The starting design was a 70-residue minibinder that laid two helices against a helical surface of its target, a cyclase from Micrococcaceae. All structures and binding effects described here were computed, and confirming them would take experiments.

Target sequence: MAFSLVLHRVADYDAWRTVYDSVAEAEKDAGVTDQSVHRMADDPDNVLVIHHFNTVAAAKAFFDNPDLKDAMQRAGVQGEPRIEFFE

Starting binder sequence: SRPATLEDLKRLAKIYKTAYSSVKDPEKRREVLRAFLNALKLMPDGKDPDEVIEAFKKFLREKGIKFKDN

Co-folded model of the target and the binder:
Amino acid sequence: MAFSLVLHRVADYDAWRTVYDSVAEAEKDAGVTDQSVHRMADDPDNVLVIHHFNTVAAAKAFFDNPDLKDAMQRAGVQGEPRIEFFE
Amino acid sequence: SRPATLEDLKRLAKIYKTAYSSVKDPEKRREVLRAFLNALKLMPDGKDPDEVIEAFKKFLREKGIKFKDN
Repeated sequence: MAFSLVLHRVADYDAWRTVYDSVAEAEKDAGVTDQSVHRMADDPDNVLVIHHFNTVAAAKAFFDNPDLKDAMQRAGVQGEPRIEFFE
Repeated sequence: SRPATLEDLKRLAKIYKTAYSSVKDPEKRREVLRAFLNALKLMPDGKDPDEVIEAFKKFLREKGIKFKDN
């Protein structure tokens, strides 16, 4: 069992969430087994996304996919996200 | 042309989501995703959001891909 934490600022949460939700099935096709979204309490445009995977290797392959990177950019993620992998 | 609104984005996203779910073939699924990402790029560039959405629907129809727009 593995999961990733992605922390990033979004330009517009409602727009970001619309795109994020719309690609959920594509993410499941790419190996995401479960997910959750959390807004930072003191800075609600700073968003934590948790994705679950069967393995760390699957998690790393997911974040190396150029189409999924492009989806993040088009959703309005600002700057470089912080991405960490856990077992 | 008018600037895109959140409602335009939700409409485009629903068309994409229903189209993606209607397709089993992995290659067609990738094509649908990539066309959606291109439409998302065009929408903030001052393109008419109605024209962007209609072009995406035309792409889906030409590929024989079912979708919902309501």

On the binder's first helix, L6 and L9 covered a patch formed by target D14, A15, T18 and V19, and Y16 rested on target S22 and V23. Binder Y20 and S21 hydrogen-bonded to target D29 and E25, respectively. On the second helix, F36 met target V23, L37 lay across target D67, D70 and A71, and L40 touched target V19 and R74. Binder R29 formed salt bridges with target E25 and D29, and binder R34 with target D67, while binder K41 sat near the like-charged target R74.

By the model's reckoning, the K10->L/F36->L design was a far weaker binder than the start. Binder K10 had only grazed target T18, whereas F36 had pressed against target V23. The variant could not be placed reliably on the target, and this pair alone did not reveal which mutation was responsible.

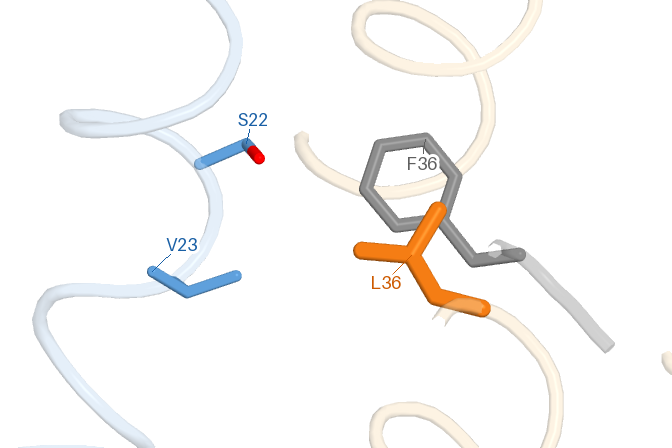
F36->L beside target S22 and V23, with the old side chain in gray, the new one in orange and target residues in blue. Each close-up shows one of several predicted models, with close polar atoms joined by dashes; the text goes by what most predictions agree on, which may be fewer bonds.

From what the model said, L9->V/S21->N likely diminished binding greatly. In the first helix, L9 had reached target A15, T18 and V19, and S21 had bonded to target E25. No dependable arrangement emerged. Valine is shorter than leucine and less suited to a helix, which may have contributed.

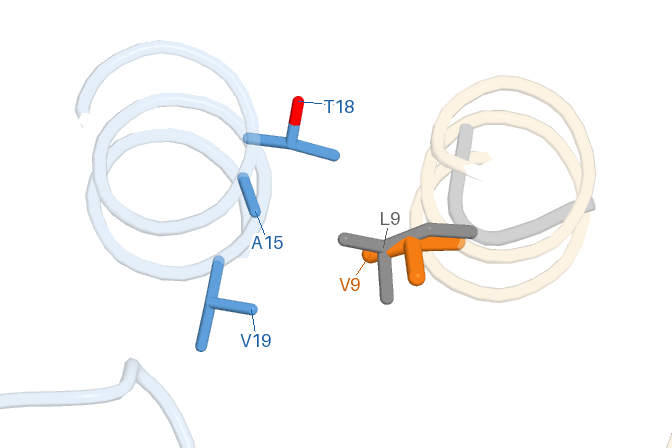
L9->V, overlaid on the earlier pose, near target A15, T18 and V19.

When L6->E/K10->S was introduced, predicted binding declined sharply, and the binder's position became uncertain. Binder L6 had lain against target D14 and A15, so glutamate there would put one acid beside another. Losing the lysine near target T18 may have compounded the problem by removing a positive charge.

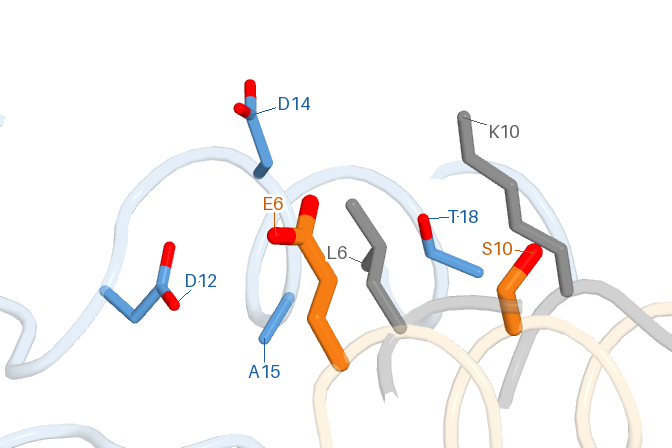
L6->E/K10->S near target D12, D14, A15 and T18.

The modelled interface after Y20->K/S21->R was plausibly less stable. Both original residues had hydrogen-bonded to target acids, and the tyrosine had also covered target E25 and A26. Positive charges might seem suited to this patch, but they gave no trustworthy placement and apparently could not replace those contacts.

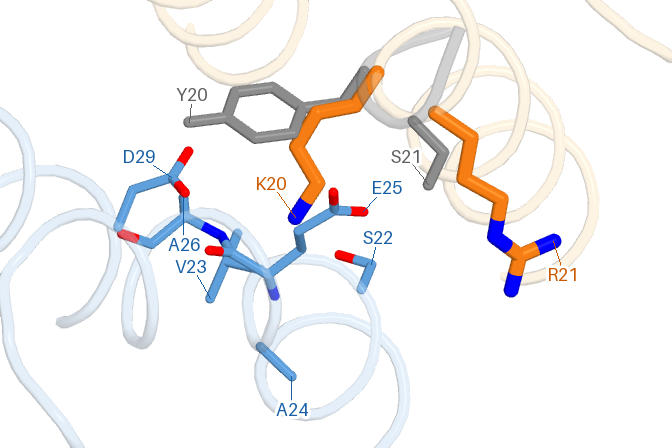
Y20->K/S21->R, overlaid on the earlier pose, near target E25, A26 and D29.

After F36->L alone, the binder was predicted to bind far more loosely. With the ring against target V23 gone, the model found no settled complex. Leucine is also hydrophobic, so the position seemed to need the size or flat face of an aromatic group. This mutation could by itself have accounted for the earlier K10->L/F36->L result.

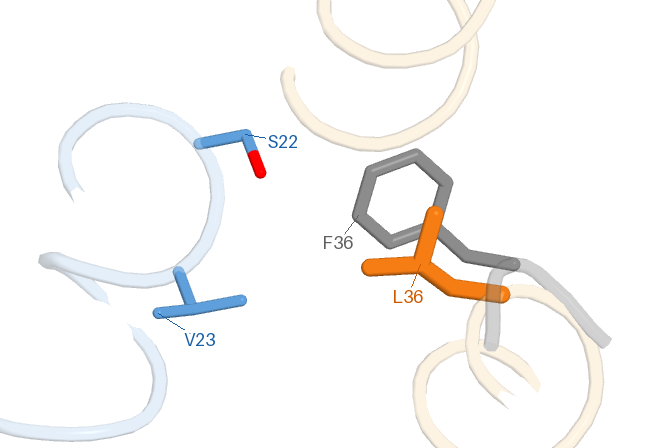
F36->L beside target S22 and V23.

S21->L/L33->F was predicted to be beneficial for binding, and it replaced the start as the best design so far. Binder L33 had scarcely reached target V23 and D67, but F33 packed against both and against target A26 and L68, apparently filling space between two target helices. Binder L21 traded a hydrogen bond for packing on target E25, and K10 settled onto target T18. Either mutation, or both, could have supplied the gain.

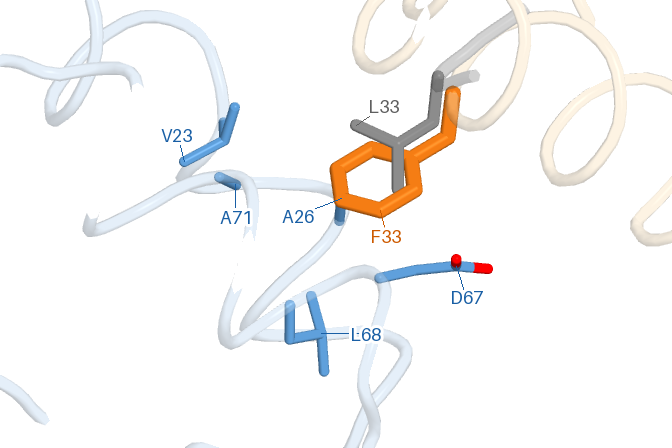
L33->F among target V23, A26, D67, L68 and A71.

The model rated the L40->Y design a much weaker binder than the best design so far. Binder L40, on the second helix, had fitted against target V19 and R74. The tyrosine variant had no reliable docking, perhaps because that space could not take a long, rigid ring.

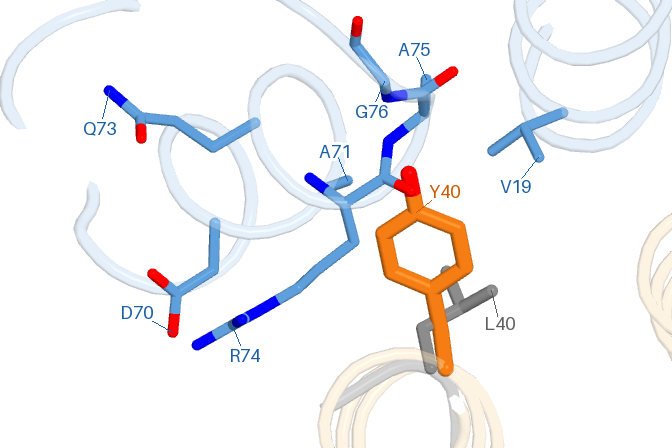
L40->Y, overlaid on the earlier pose, near target V19, A71 and R74.

According to the model, F33->I/F36->T likely weakened binding severely. It removed two rings flanking target V23 and left the complex poorly defined. Both replacements are smaller and branch close to the backbone, so they probably could not fill the same space.

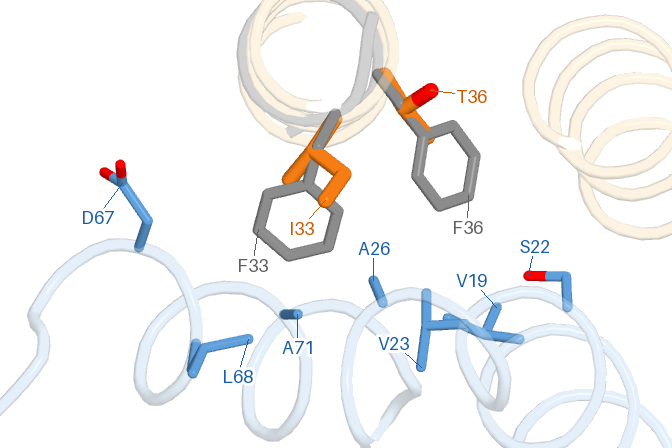
F33->I/F36->T, overlaid on the earlier pose, near target S22, V23, A26 and L68.

When L37->K was introduced, computed binding fell steeply. In the best design so far, L37 had rested on target D67 and A71. Despite the nearby acids, lysine produced no credible complex, which suggested that nonpolar cover for the alanine mattered more than an added charge.

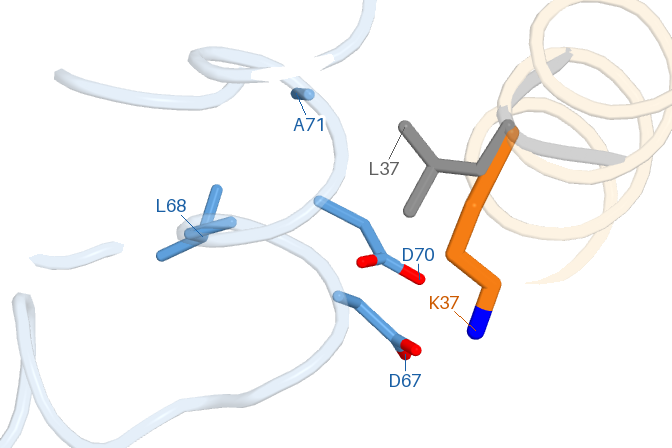
L37->K, overlaid on the earlier pose, near target D67, D70 and A71.

The predicted interface after F33->Y/R34->E was much less stable, and its geometry was unresolved. Glutamate replaced the salt bridge to target D67 with a probable repulsion, while tyrosine would bring a hydroxyl toward the nonpolar target V23 and L68. The two effects could not be separated.

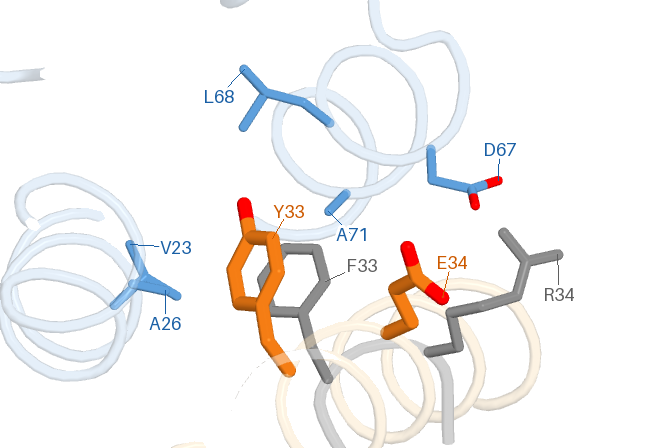
F33->Y/R34->E near target V23, A26, D67 and L68.

After F36->A, the binder was expected to hold far more loosely. A methyl group could hardly reproduce the ring's contact with target V23, and the model again failed to place the binder with confidence. As with leucine, shrinking this side chain appeared costly.

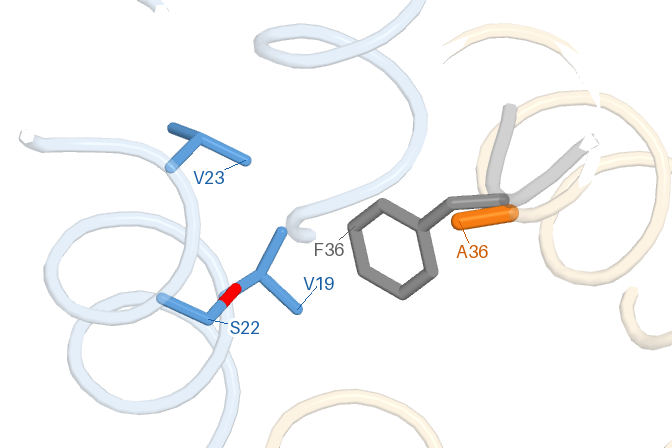
F36->A, overlaid on the earlier pose, near target V19, S22 and V23.

V32->L/F36->Y was predicted to be highly beneficial for binding, and it became the best design so far. Binder Y36 kept a ring against target V23 and added a hydrogen bond to target S22, although F33 lost contact with target A26. Binder position 32 made no lasting target contact before or after. The new hydroxyl was thus the likelier explanation, but an indirect effect of L32 remained possible.

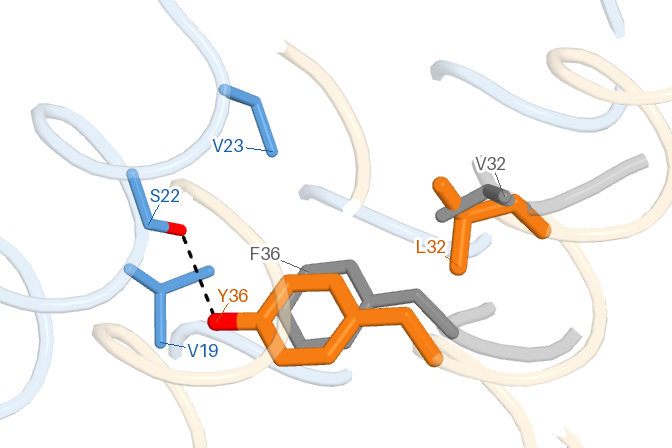
V32->L/F36->Y with target V19, S22 and V23.

By the model's estimate, the L37->Y design was a weaker binder than the best design so far. Leucine had covered target D67, D70 and A71. Tyrosine kept only D70 of these, and it packed against and hydrogen-bonded to target R74, while binder F33 picked up target A71. The new contacts apparently did not repay the loss of leucine's fit.

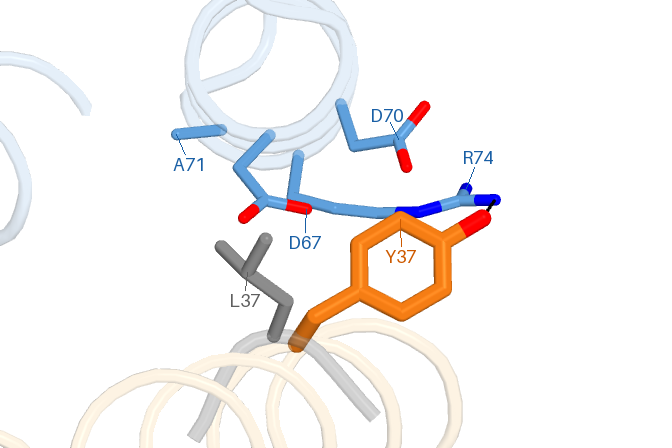
L37->Y beside target D67, D70, A71 and R74.

The model indicated that R30->P/R34->N likely diminished binding greatly. Binder N34 only brushed target D67, where arginine had formed a salt bridge, and L37 lost its contact with target D70. Binder position 30 had no stable target contact in either form, but proline lacks a backbone amide hydrogen and may have disturbed the second helix.

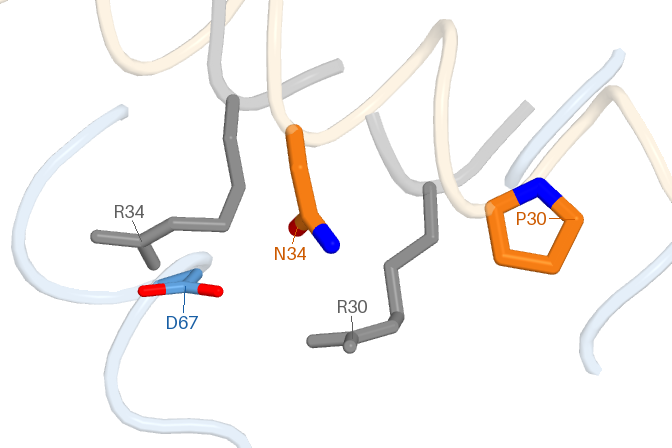
R30->P/R34->N with target D67.

When L6->E/L37->I was introduced, predicted binding dropped markedly, with no convincing bound arrangement. Glutamate again stood to clash in charge with target D14. Isoleucine, though as large as leucine, branches differently and may have fitted poorly over target D67, D70 and A71. Neither was tested alone.

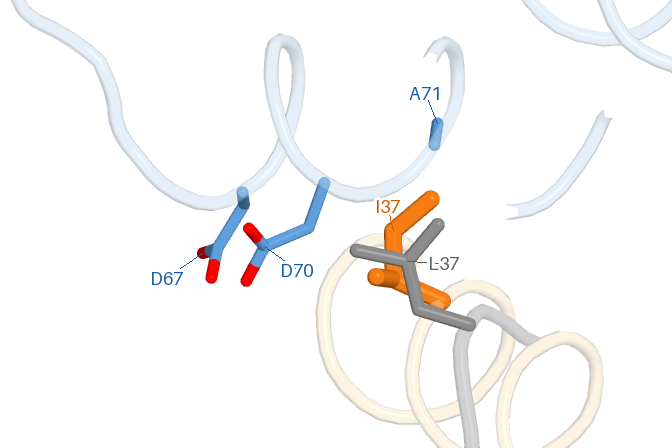
L37->I beside target D67, D70 and A71.

The computed interface after L9->A was far less stable, and the binder had no well-defined position. Alanine probably could not span target A15, T18 and V19 as leucine had. This agreed with the earlier valine-containing design and pointed to a need for reach on this part of the first helix.

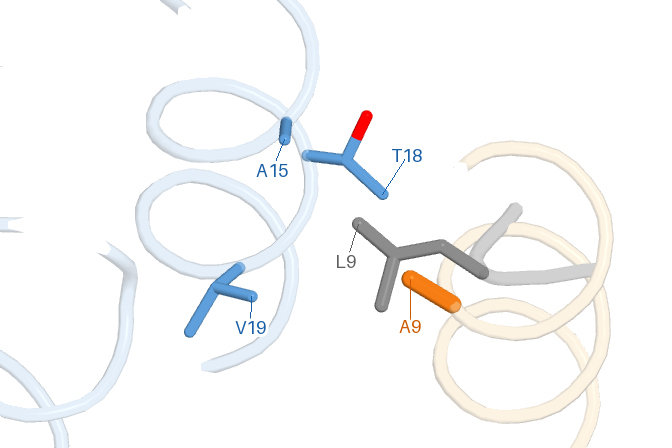
L9->A beside target A15, T18 and V19.

After R29->N/R34->Y, the binder likely bound more loosely, according to the model. Both salt bridges, to target D29 and D67, disappeared. Binder Y34 still packed against target D67 and hydrogen-bonded to it, but N29 found no steady partner. Binder F33 also lost target V23 and L37 lost target D67, so the cost may have involved packing as well as charge.

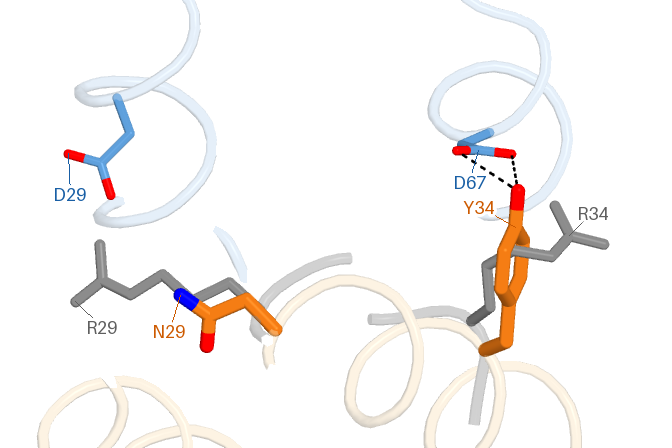
R29->N/R34->Y with target D29 and D67.

R34->Y/K41->T was predicted to be strongly detrimental to binding. Binder T41 replaced the like-charge pairing with target R74 by a hydrogen bond, and L37 gained contact with that arginine. However, Y34 again offered target D67 a hydrogen bond in place of a salt bridge, while Y16 slipped from target V23 and L37 from target D67. These losses seemingly outweighed the electrostatic relief.

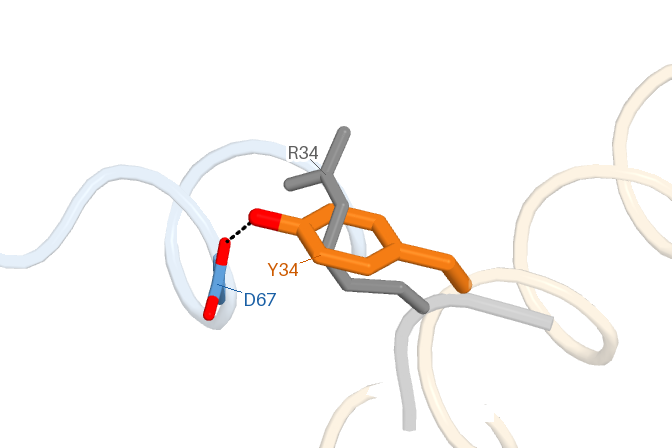
R34->Y beside target D67.

By the model's reckoning, the Y16->F design was a stronger binder than the best design so far, and it was kept. The ring still lay on target S22 and V23, while binder Y20 gained packing on target D29 and F33 regained target A26. The old hydroxyl had made no hydrogen bond to the target, so removing it may have eased burial and allowed a closer fit.

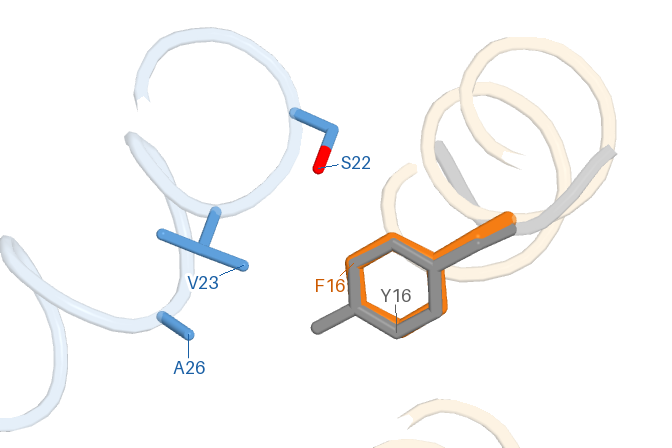
Y16->F beside target S22, V23 and A26.

The best design overall carried Y16->F/S21->L/V32->L/L33->F/F36->Y. Its interface was modelled with confidence, and its predicted binding was far better than that of the start.

Final binder sequence: SRPATLEDLKRLAKIFKTAYLSVKDPEKRRELFRAYLNALKLMPDGKDPDEVIEAFKKFLREKGIKFKDN

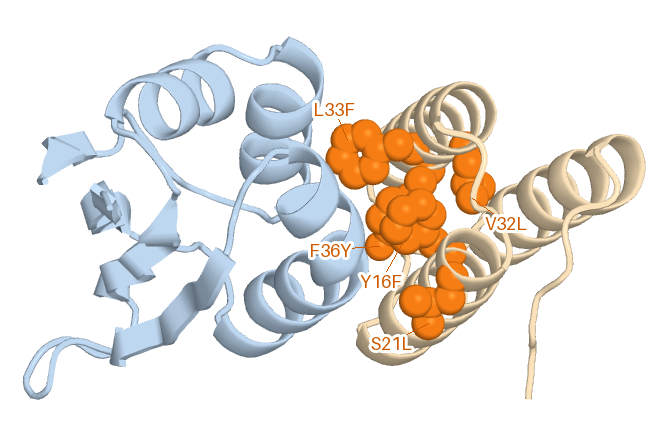
The final complex, with the target in pale blue, the binder in pale orange and side chains that differ from the start as orange spheres.

For this target, the predictions favored a cluster of aromatic rings around target V23. This meant phenylalanine at binder positions 16 and 33, and tyrosine at 36, where a hydroxyl could reach target S22. Around that core they favored leucines, with binder L6 and L9 near target A15, L37 over target A71 and L40 against target V19 and R74. At the acidic edges, the preferred design paired binder R34 with target D67, binder Y20 and R29 with target D29, and binder L21 with target E25. The evidence was firmest at binder positions 9, 16, 36, 37 and 40, which were each mutated alone.

The predictions argued against shrinking binder residues 9 or 36, putting tyrosine at 37 or 40, or putting lysine at 37. Paired mutations also cautioned against an acid at binder position 6, proline within the second helix, and giving up the salt bridge to target D67. An added hydrogen bond accompanied a predicted gain only where the side chain also kept its original contacts.